Scientist: The target is a YCII-related domain-containing protein from Corynebacterium.

Target sequence: MTNYFAVHYTYADGDQDIVRLRPAHREFLGSLKDQGKLVASGPYNDGHGSALILLQLGEHDGYHDAVELMDQDPFHQEGVLAGRRIRQWNPVINIFPSNS

Starting minibinder: SESPEEAAIRILREAAEKYRETGDLEETARFAARKLRRLGRENPGVRFRSIVVSRGNDHFSVGIGSKGLSERHRIVEEFPPDVRFTVNYSRFSR

Folding the sequences together gives this model.
């Protein structure tokens, strides 16, 4: 059984630190992808400076494991996110690849 | 008198009262973040980096600072009604 988590980021408009740290952030997401922990990640296209990151973790990984994982993101470590919220969710209808 | 850590805890207690009034993790986190930014400006030996306000399986986190520093510290406090605050901060070495 796979546990899924939605990670919502908000960025401050015109934040030079977000631009500077984006390569390190993308390297972090790449590592999650390599570990099979990333379903998808991308910005919202509505101009409000926000993004959605979808995680897939193991059956024994709960909410706190998702938070601890995302705490490793350089954006979080450097305190540059204007907002972050993480929620567990159930993709009842989906086409996601399953590893279990 | 009051250390920056003690002042931060006082701010978190005020934020816990804000949470009791609003029930809103985001509003509470932004309230705490504003006060912690001021505290950081008043105390150049510390830099507050983020505040996480959590209850149960939910939270909201606000970034306060953007500079990577060598020493990393945390304040973790819980207040009624089971709201938890986590402040990540750094101290500057000489």

All structures and outcomes here are computed predictions rather than measurements.

Would swapping the starting design for a mutant with valine in place of Phe60 improve our binder?

Colleague: No, it's a large predicted setback. The binder's Phe60, on its second strand, lies against target Gly83, Arg84 and Arg85. With valine, no reliable bound arrangement emerges, perhaps because the short side chain cannot cover that surface.

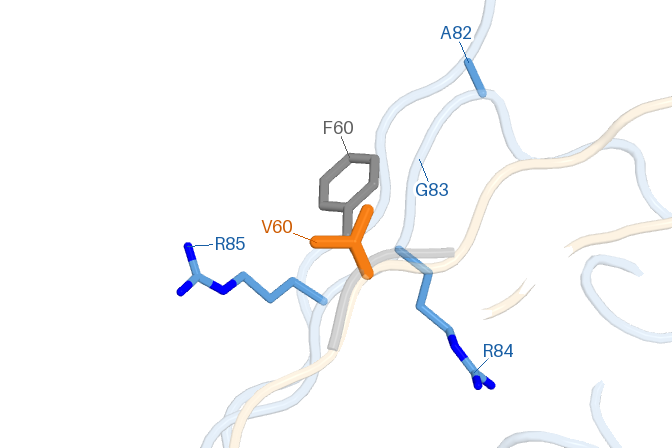
Valine in place of Phe60, overlaid on the earlier pose beside target Ala82 to Arg85, with the old side chain gray, the new one orange and target residues blue. These views use one predicted model apiece and draw its polar contacts as dashes; the discussion ignores those that don't recur across predictions.

Scientist: Is glutamate in place of Phe60, with methionine in place of Arg72, harmful or helpful?

Colleague: Very harmful, the predictions say. The mutant gives up both the ring and a loop arginine that hydrogen-bonds to target Gln77, and its placement becomes uncertain. The two effects can't be separated.

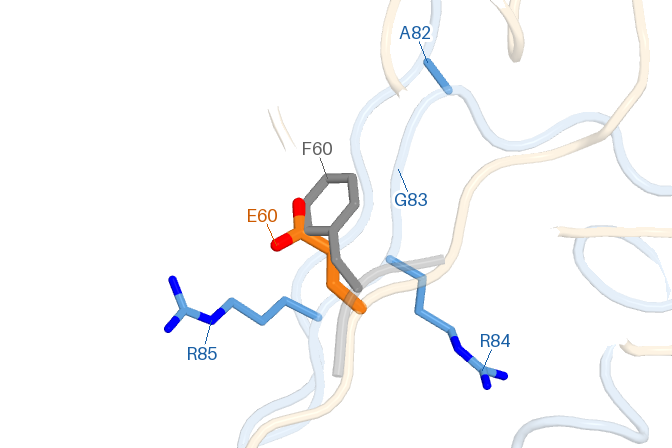
Glutamate in place of Phe60, with target Ala82 to Arg85.

Scientist: Should leucine in place of Ile64 be avoided?

Colleague: No, it boosts predicted binding, so Leu64 enters the working design. Either residue makes a backbone hydrogen bond from this loop to target Gly79, and binder Lys67 actually loses its salt bridge to target Asp17. The contacts don't explain the gain.

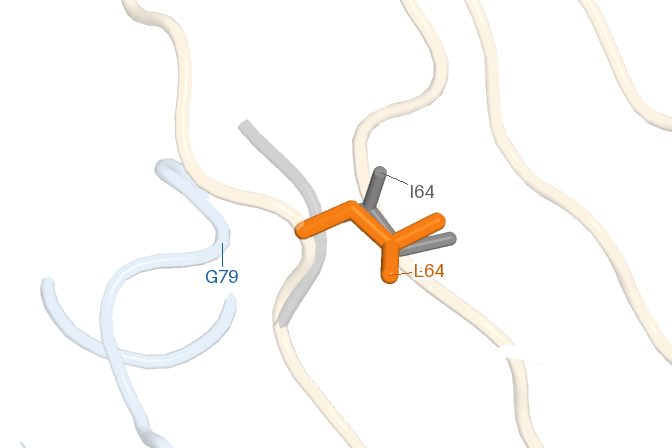
Leucine in place of Ile64, with target Gly79.

Scientist: Would glycine in place of Phe60, plus glutamine in place of Leu64, improve the working design?

Colleague: No, the modelled result is far worse. Glycine strips away the ring covering target Gly83 to Arg85, glutamine puts a polar group beside target Gly79, and no convincing complex forms. Every mutant lacking Phe60 shares that problem, though glutamine may contribute.

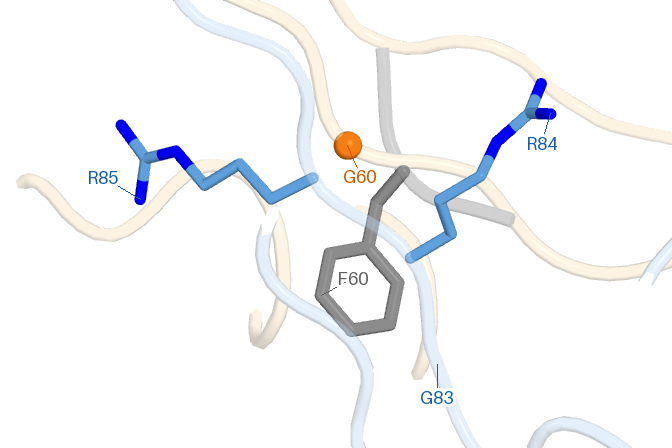
Glycine in place of Phe60, with target Gly83, Arg84 and Arg85.

Scientist: Is alanine in place of Ser66 harmful or helpful?

Colleague: Neither, by prediction, so the serine stays. Both residues only graze target Glu78 from the binder's loop, which suggests the hydroxyl does little here.

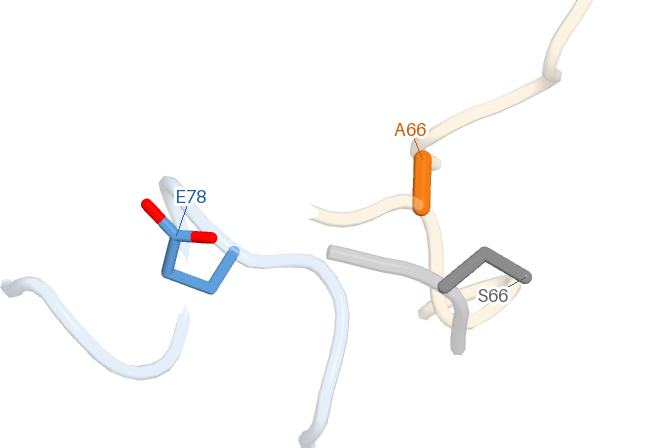
Alanine in place of Ser66, with target Glu78.

Scientist: Should serine in place of Asp58 be avoided?

Colleague: Yes, predicted binding drops. Asp58, on the second strand, forms a salt bridge with target Arg85, whereas uncharged serine merely brushes target Tyr63. Binder His59 also stops resting against Arg85. Binder Glu26 picks up a bridge to that arginine, apparently without making up the loss.

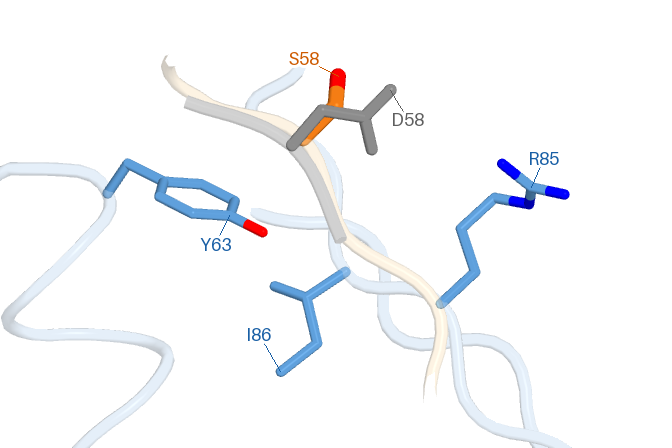
Serine in place of Asp58, with target Tyr63, Arg85 and Ile86.

Scientist: Would we gain from isoleucine in place of Val62 and phenylalanine in place of Gly65?

Colleague: No, it's computed as a lateral change, and neither is kept. On the second strand, isoleucine settles against target Ala82, which valine hardly reaches. But the loop loses Gly65's backbone hydrogen bond to target Gly79, and binder His59 loses its backbone bond to target Tyr63. Gains and losses may cancel.

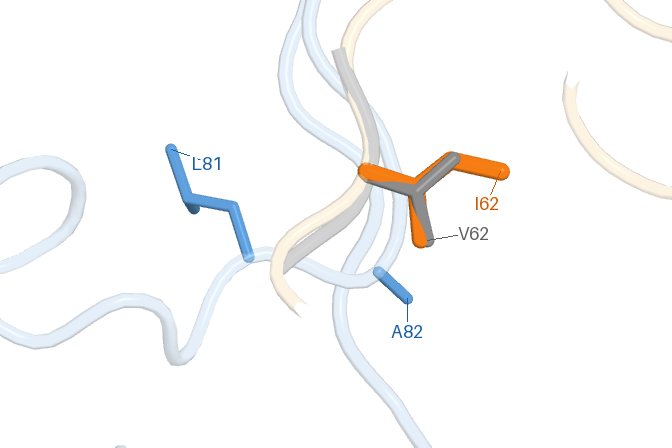
Isoleucine in place of Val62, with target Leu81 and Ala82.

Scientist: Is glutamate in place of Arg30 harmful or helpful?

Colleague: Harmful, according to the prediction. Arg30 reaches from the binder's second helix to hydrogen-bond with the backbone of target Ala82. Glutamate finds no lasting contact, plausibly because it is shorter and cannot donate that bond.

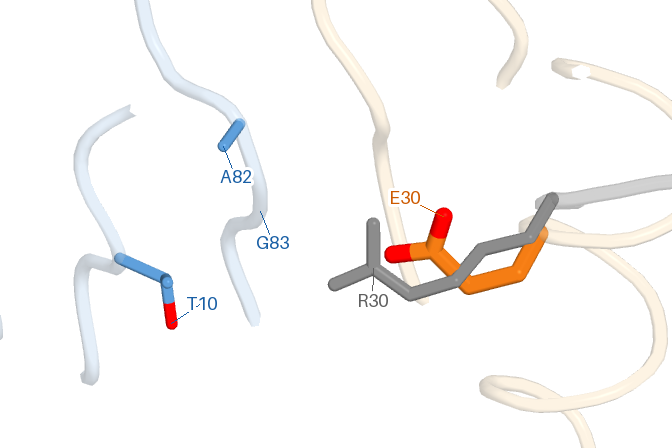
Glutamate in place of Arg30, with target Thr10, Ala82 and Gly83.

Scientist: Should we avoid valine in place of His59 together with histidine in place of Gly63?

Colleague: Yes, expected binding falls sharply. Both sit on the second strand. His59 hydrogen-bonds to target Tyr63 and leans on Arg85 and Ile86, while binder Gly63 pairs its backbone with target Leu81. The mutant has no dependable placement. A bulky histidine might crowd that pairing, but neither mutation is isolated.

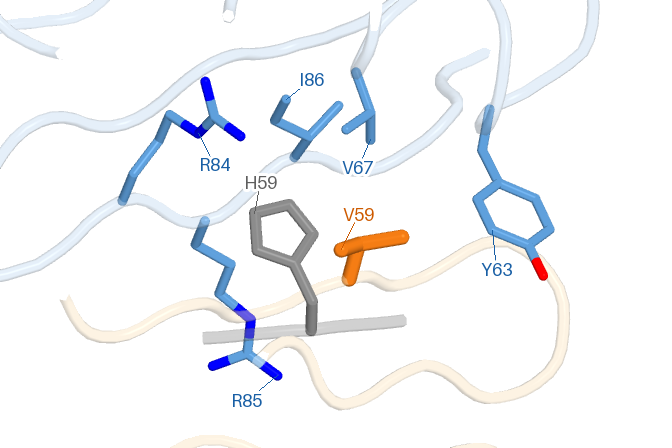
Valine in place of His59, with target Tyr63, Val67 and Arg84 to Ile86.

Scientist: Would switching to serine in place of His59 improve the binder?

Colleague: Yes, it's a predicted improvement, and Ser59 joins Leu64 in the working design. Serine keeps both the backbone and side-chain hydrogen bonds to target Tyr63, without histidine's packing against Arg85 and Ile86. A small hydroxyl may do the same job with less crowding.

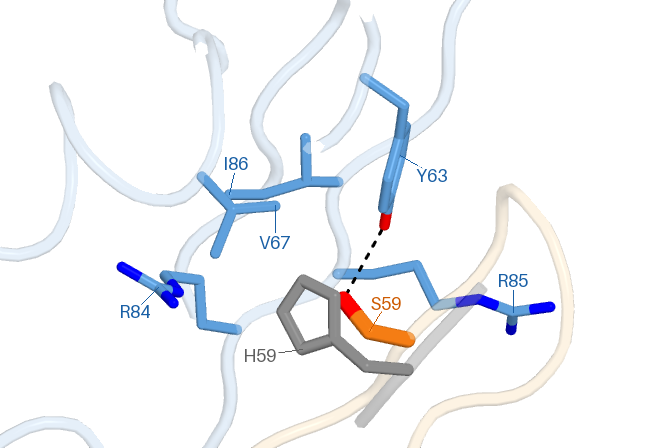
Serine in place of His59, with target Tyr63, Val67 and Arg84 to Ile86.

Scientist: Is threonine in place of Ser61 harmful or helpful?

Colleague: Neither, as modelled, so we keep serine. This strand position bonds backbone to backbone with target Arg84 either way, and the extra methyl group seems to be tolerated.

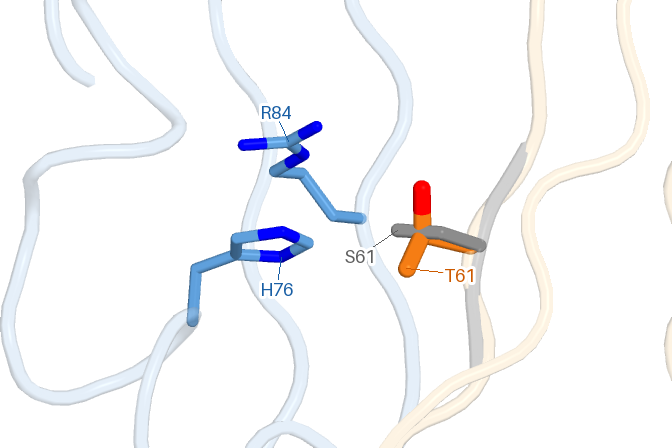
Threonine in place of Ser61, with target His76 and Arg84.

Scientist: Should isoleucine in place of Asp58 be avoided?

Colleague: Yes, predicted binding drops steeply. Isoleucine trades the salt bridge with target Arg85 for packing against Arg87. Binder Glu26 again bridges to Arg85, and binder Arg49 and Ser59 gain hydrogen bonds to the backbones of target Gln77 and Ile86, respectively. Since serine loses here too, the negative charge at this position probably matters.

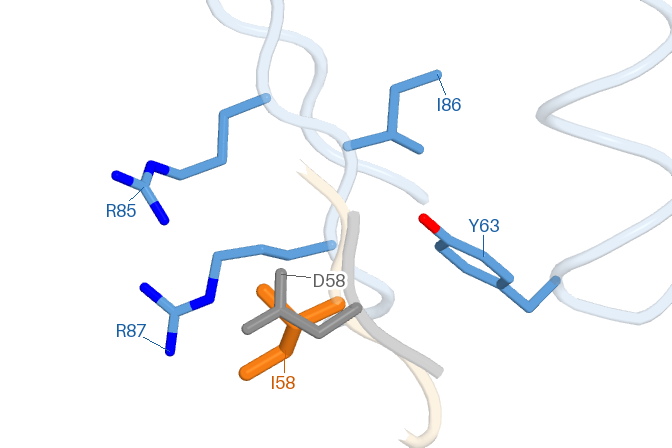
Isoleucine in place of Asp58, with target Tyr63 and Arg85 to Arg87.

Scientist: Would tyrosine in place of Arg49 improve the working design?

Colleague: No, the prediction is a sideways move, and arginine stays. From the first strand, either residue only skims target Gln77 and Gly79 in this comparison. Binder Ser61 gains a hydrogen bond to target Arg84, with no evident net benefit.

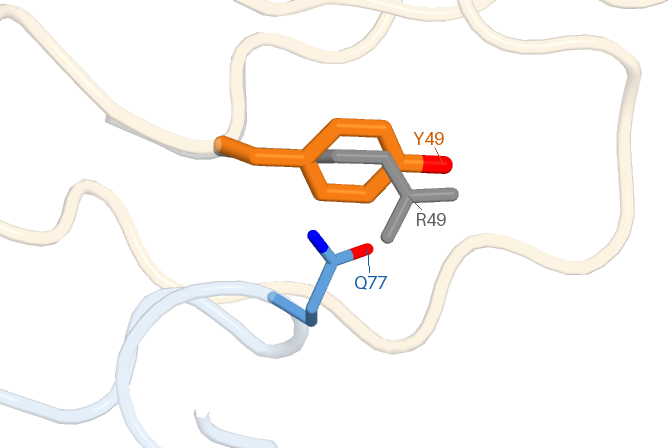
Tyrosine in place of Arg49, with target Gln77.

Scientist: Is tyrosine in place of Leu64 harmful or helpful?

Colleague: Harmful, the modelling suggests. The backbone bond to target Gly79 survives, so the contacts don't show why. Leucine outranks both isoleucine and tyrosine, so its shape may suit this loop better than a beta branch or a large ring.

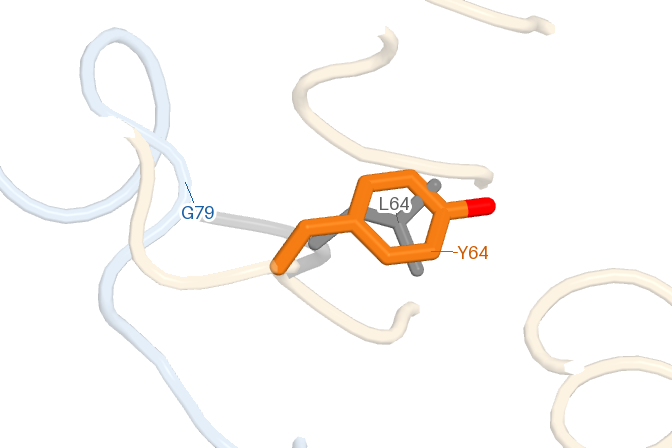
Tyrosine in place of Leu64, with target Gly79.

Scientist: Should we avoid tryptophan in place of Asn57 with arginine in place of Lys67?

Colleague: Yes, computed binding is much weaker. Both are loop positions. Tryptophan rests on target Tyr63, as asparagine does. Lys67 shows its salt bridge to target Asp17 again in the working design, and arginine keeps it but comes close to the like charge of target Arg20. Repulsion or tryptophan's bulk could be responsible. New contacts from binder Asp58 to target Arg85, and from binder Ser59 to target Ile86, don't rescue the pair.

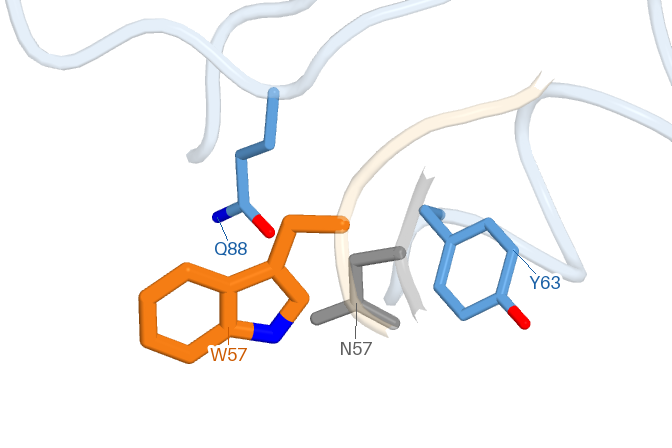
Tryptophan in place of Asn57, with target Tyr63 and Gln88.

Scientist: Would phenylalanine in place of Gly65, on its own, be an improvement?

Colleague: No, it's a predicted setback. The backbone bond to target Gly79 again disappears, leaving only glancing contact with Glu78 and Gly79. Binder Arg49 and Ser66 gain hydrogen bonds to target Gln77 and Asp17, respectively, but glycine's flexibility may count for more. Isoleucine at position 62 might have offset this cost earlier, although that mutant also had His59.

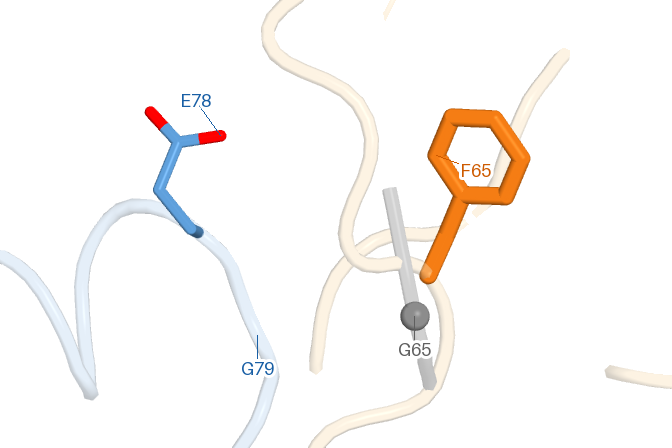
Phenylalanine in place of Gly65, with target Glu78 and Gly79.

Scientist: Is methionine in place of Val52, with alanine in place of Ser66, harmful or helpful?

Colleague: Helpful, by prediction, and both are kept. Val52, on the first strand, scarcely meets target His76, whereas the longer methionine reaches the hydrophobic side chain of target Val67. Ser66 now has packing and a backbone bond with target Glu78, which alanine reduces to a light touch. Binder Arg49 gains a bond to the backbone of target Gln77. Alanine's earlier neutral result points toward methionine, but that comes from a different background, so the credit remains shared.

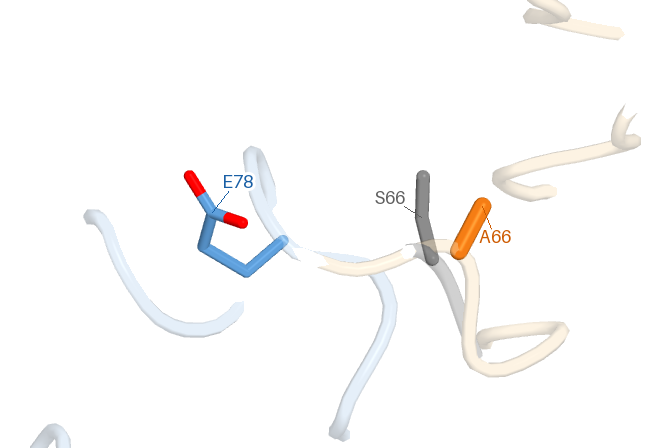
Alanine in place of Ser66, with target Glu78.

Scientist: Which design ranks highest overall?

Colleague: The one carrying Met52, Ser59, Leu64 and Ala66. It is predicted to be far better than the start, with a confidently modelled interface.

Final sequence: SESPEEAAIRILREAAEKYRETGDLEETARFAARKLRRLGRENPGVRFRSIMVSRGNDSFSVGLGAKGLSERHRIVEEFPPDVRFTVNYSRFSR

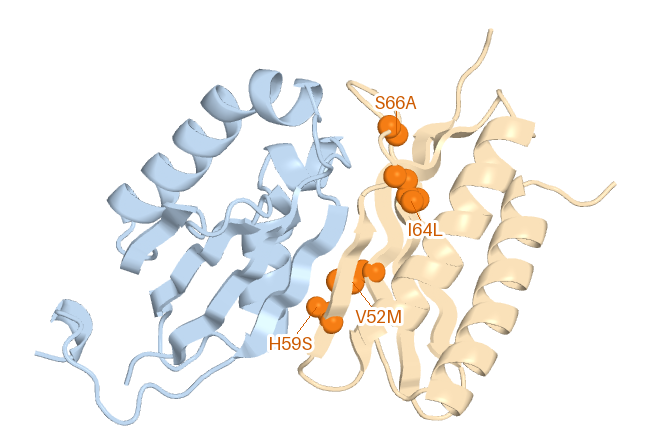
The final complex, with the target pale blue, the binder pale orange and side chains that differ from the start as orange spheres.

Scientist: What does this target want from a binder?

Colleague: The predictions favor a strand and loop that pair with the target's backbone: binder Ser61 with Arg84, binder Gly63 with Leu81, and binder Leu64 and Gly65 with Gly79. Along that strand, they favor an acidic residue at 58 for target Arg85, a small hydrogen-bonding residue at 59 for target Tyr63, and phenylalanine at 60 to cover target Gly83 to Arg85. Leucine is preferred at 64 and arginine at 30, and a long hydrophobic residue at 52 probably helps by reaching target Val67. Binder positions 49, 61 and 66 tolerate the replacements tried.

They argue against removing the binder's Phe60 ring, neutralizing Asp58, reversing the charge of Arg30, or placing aromatic rings at 64 or 65. Valine at 59 with histidine at 63, and tryptophan at 57 with arginine at 67, are strongly disfavored as pairs.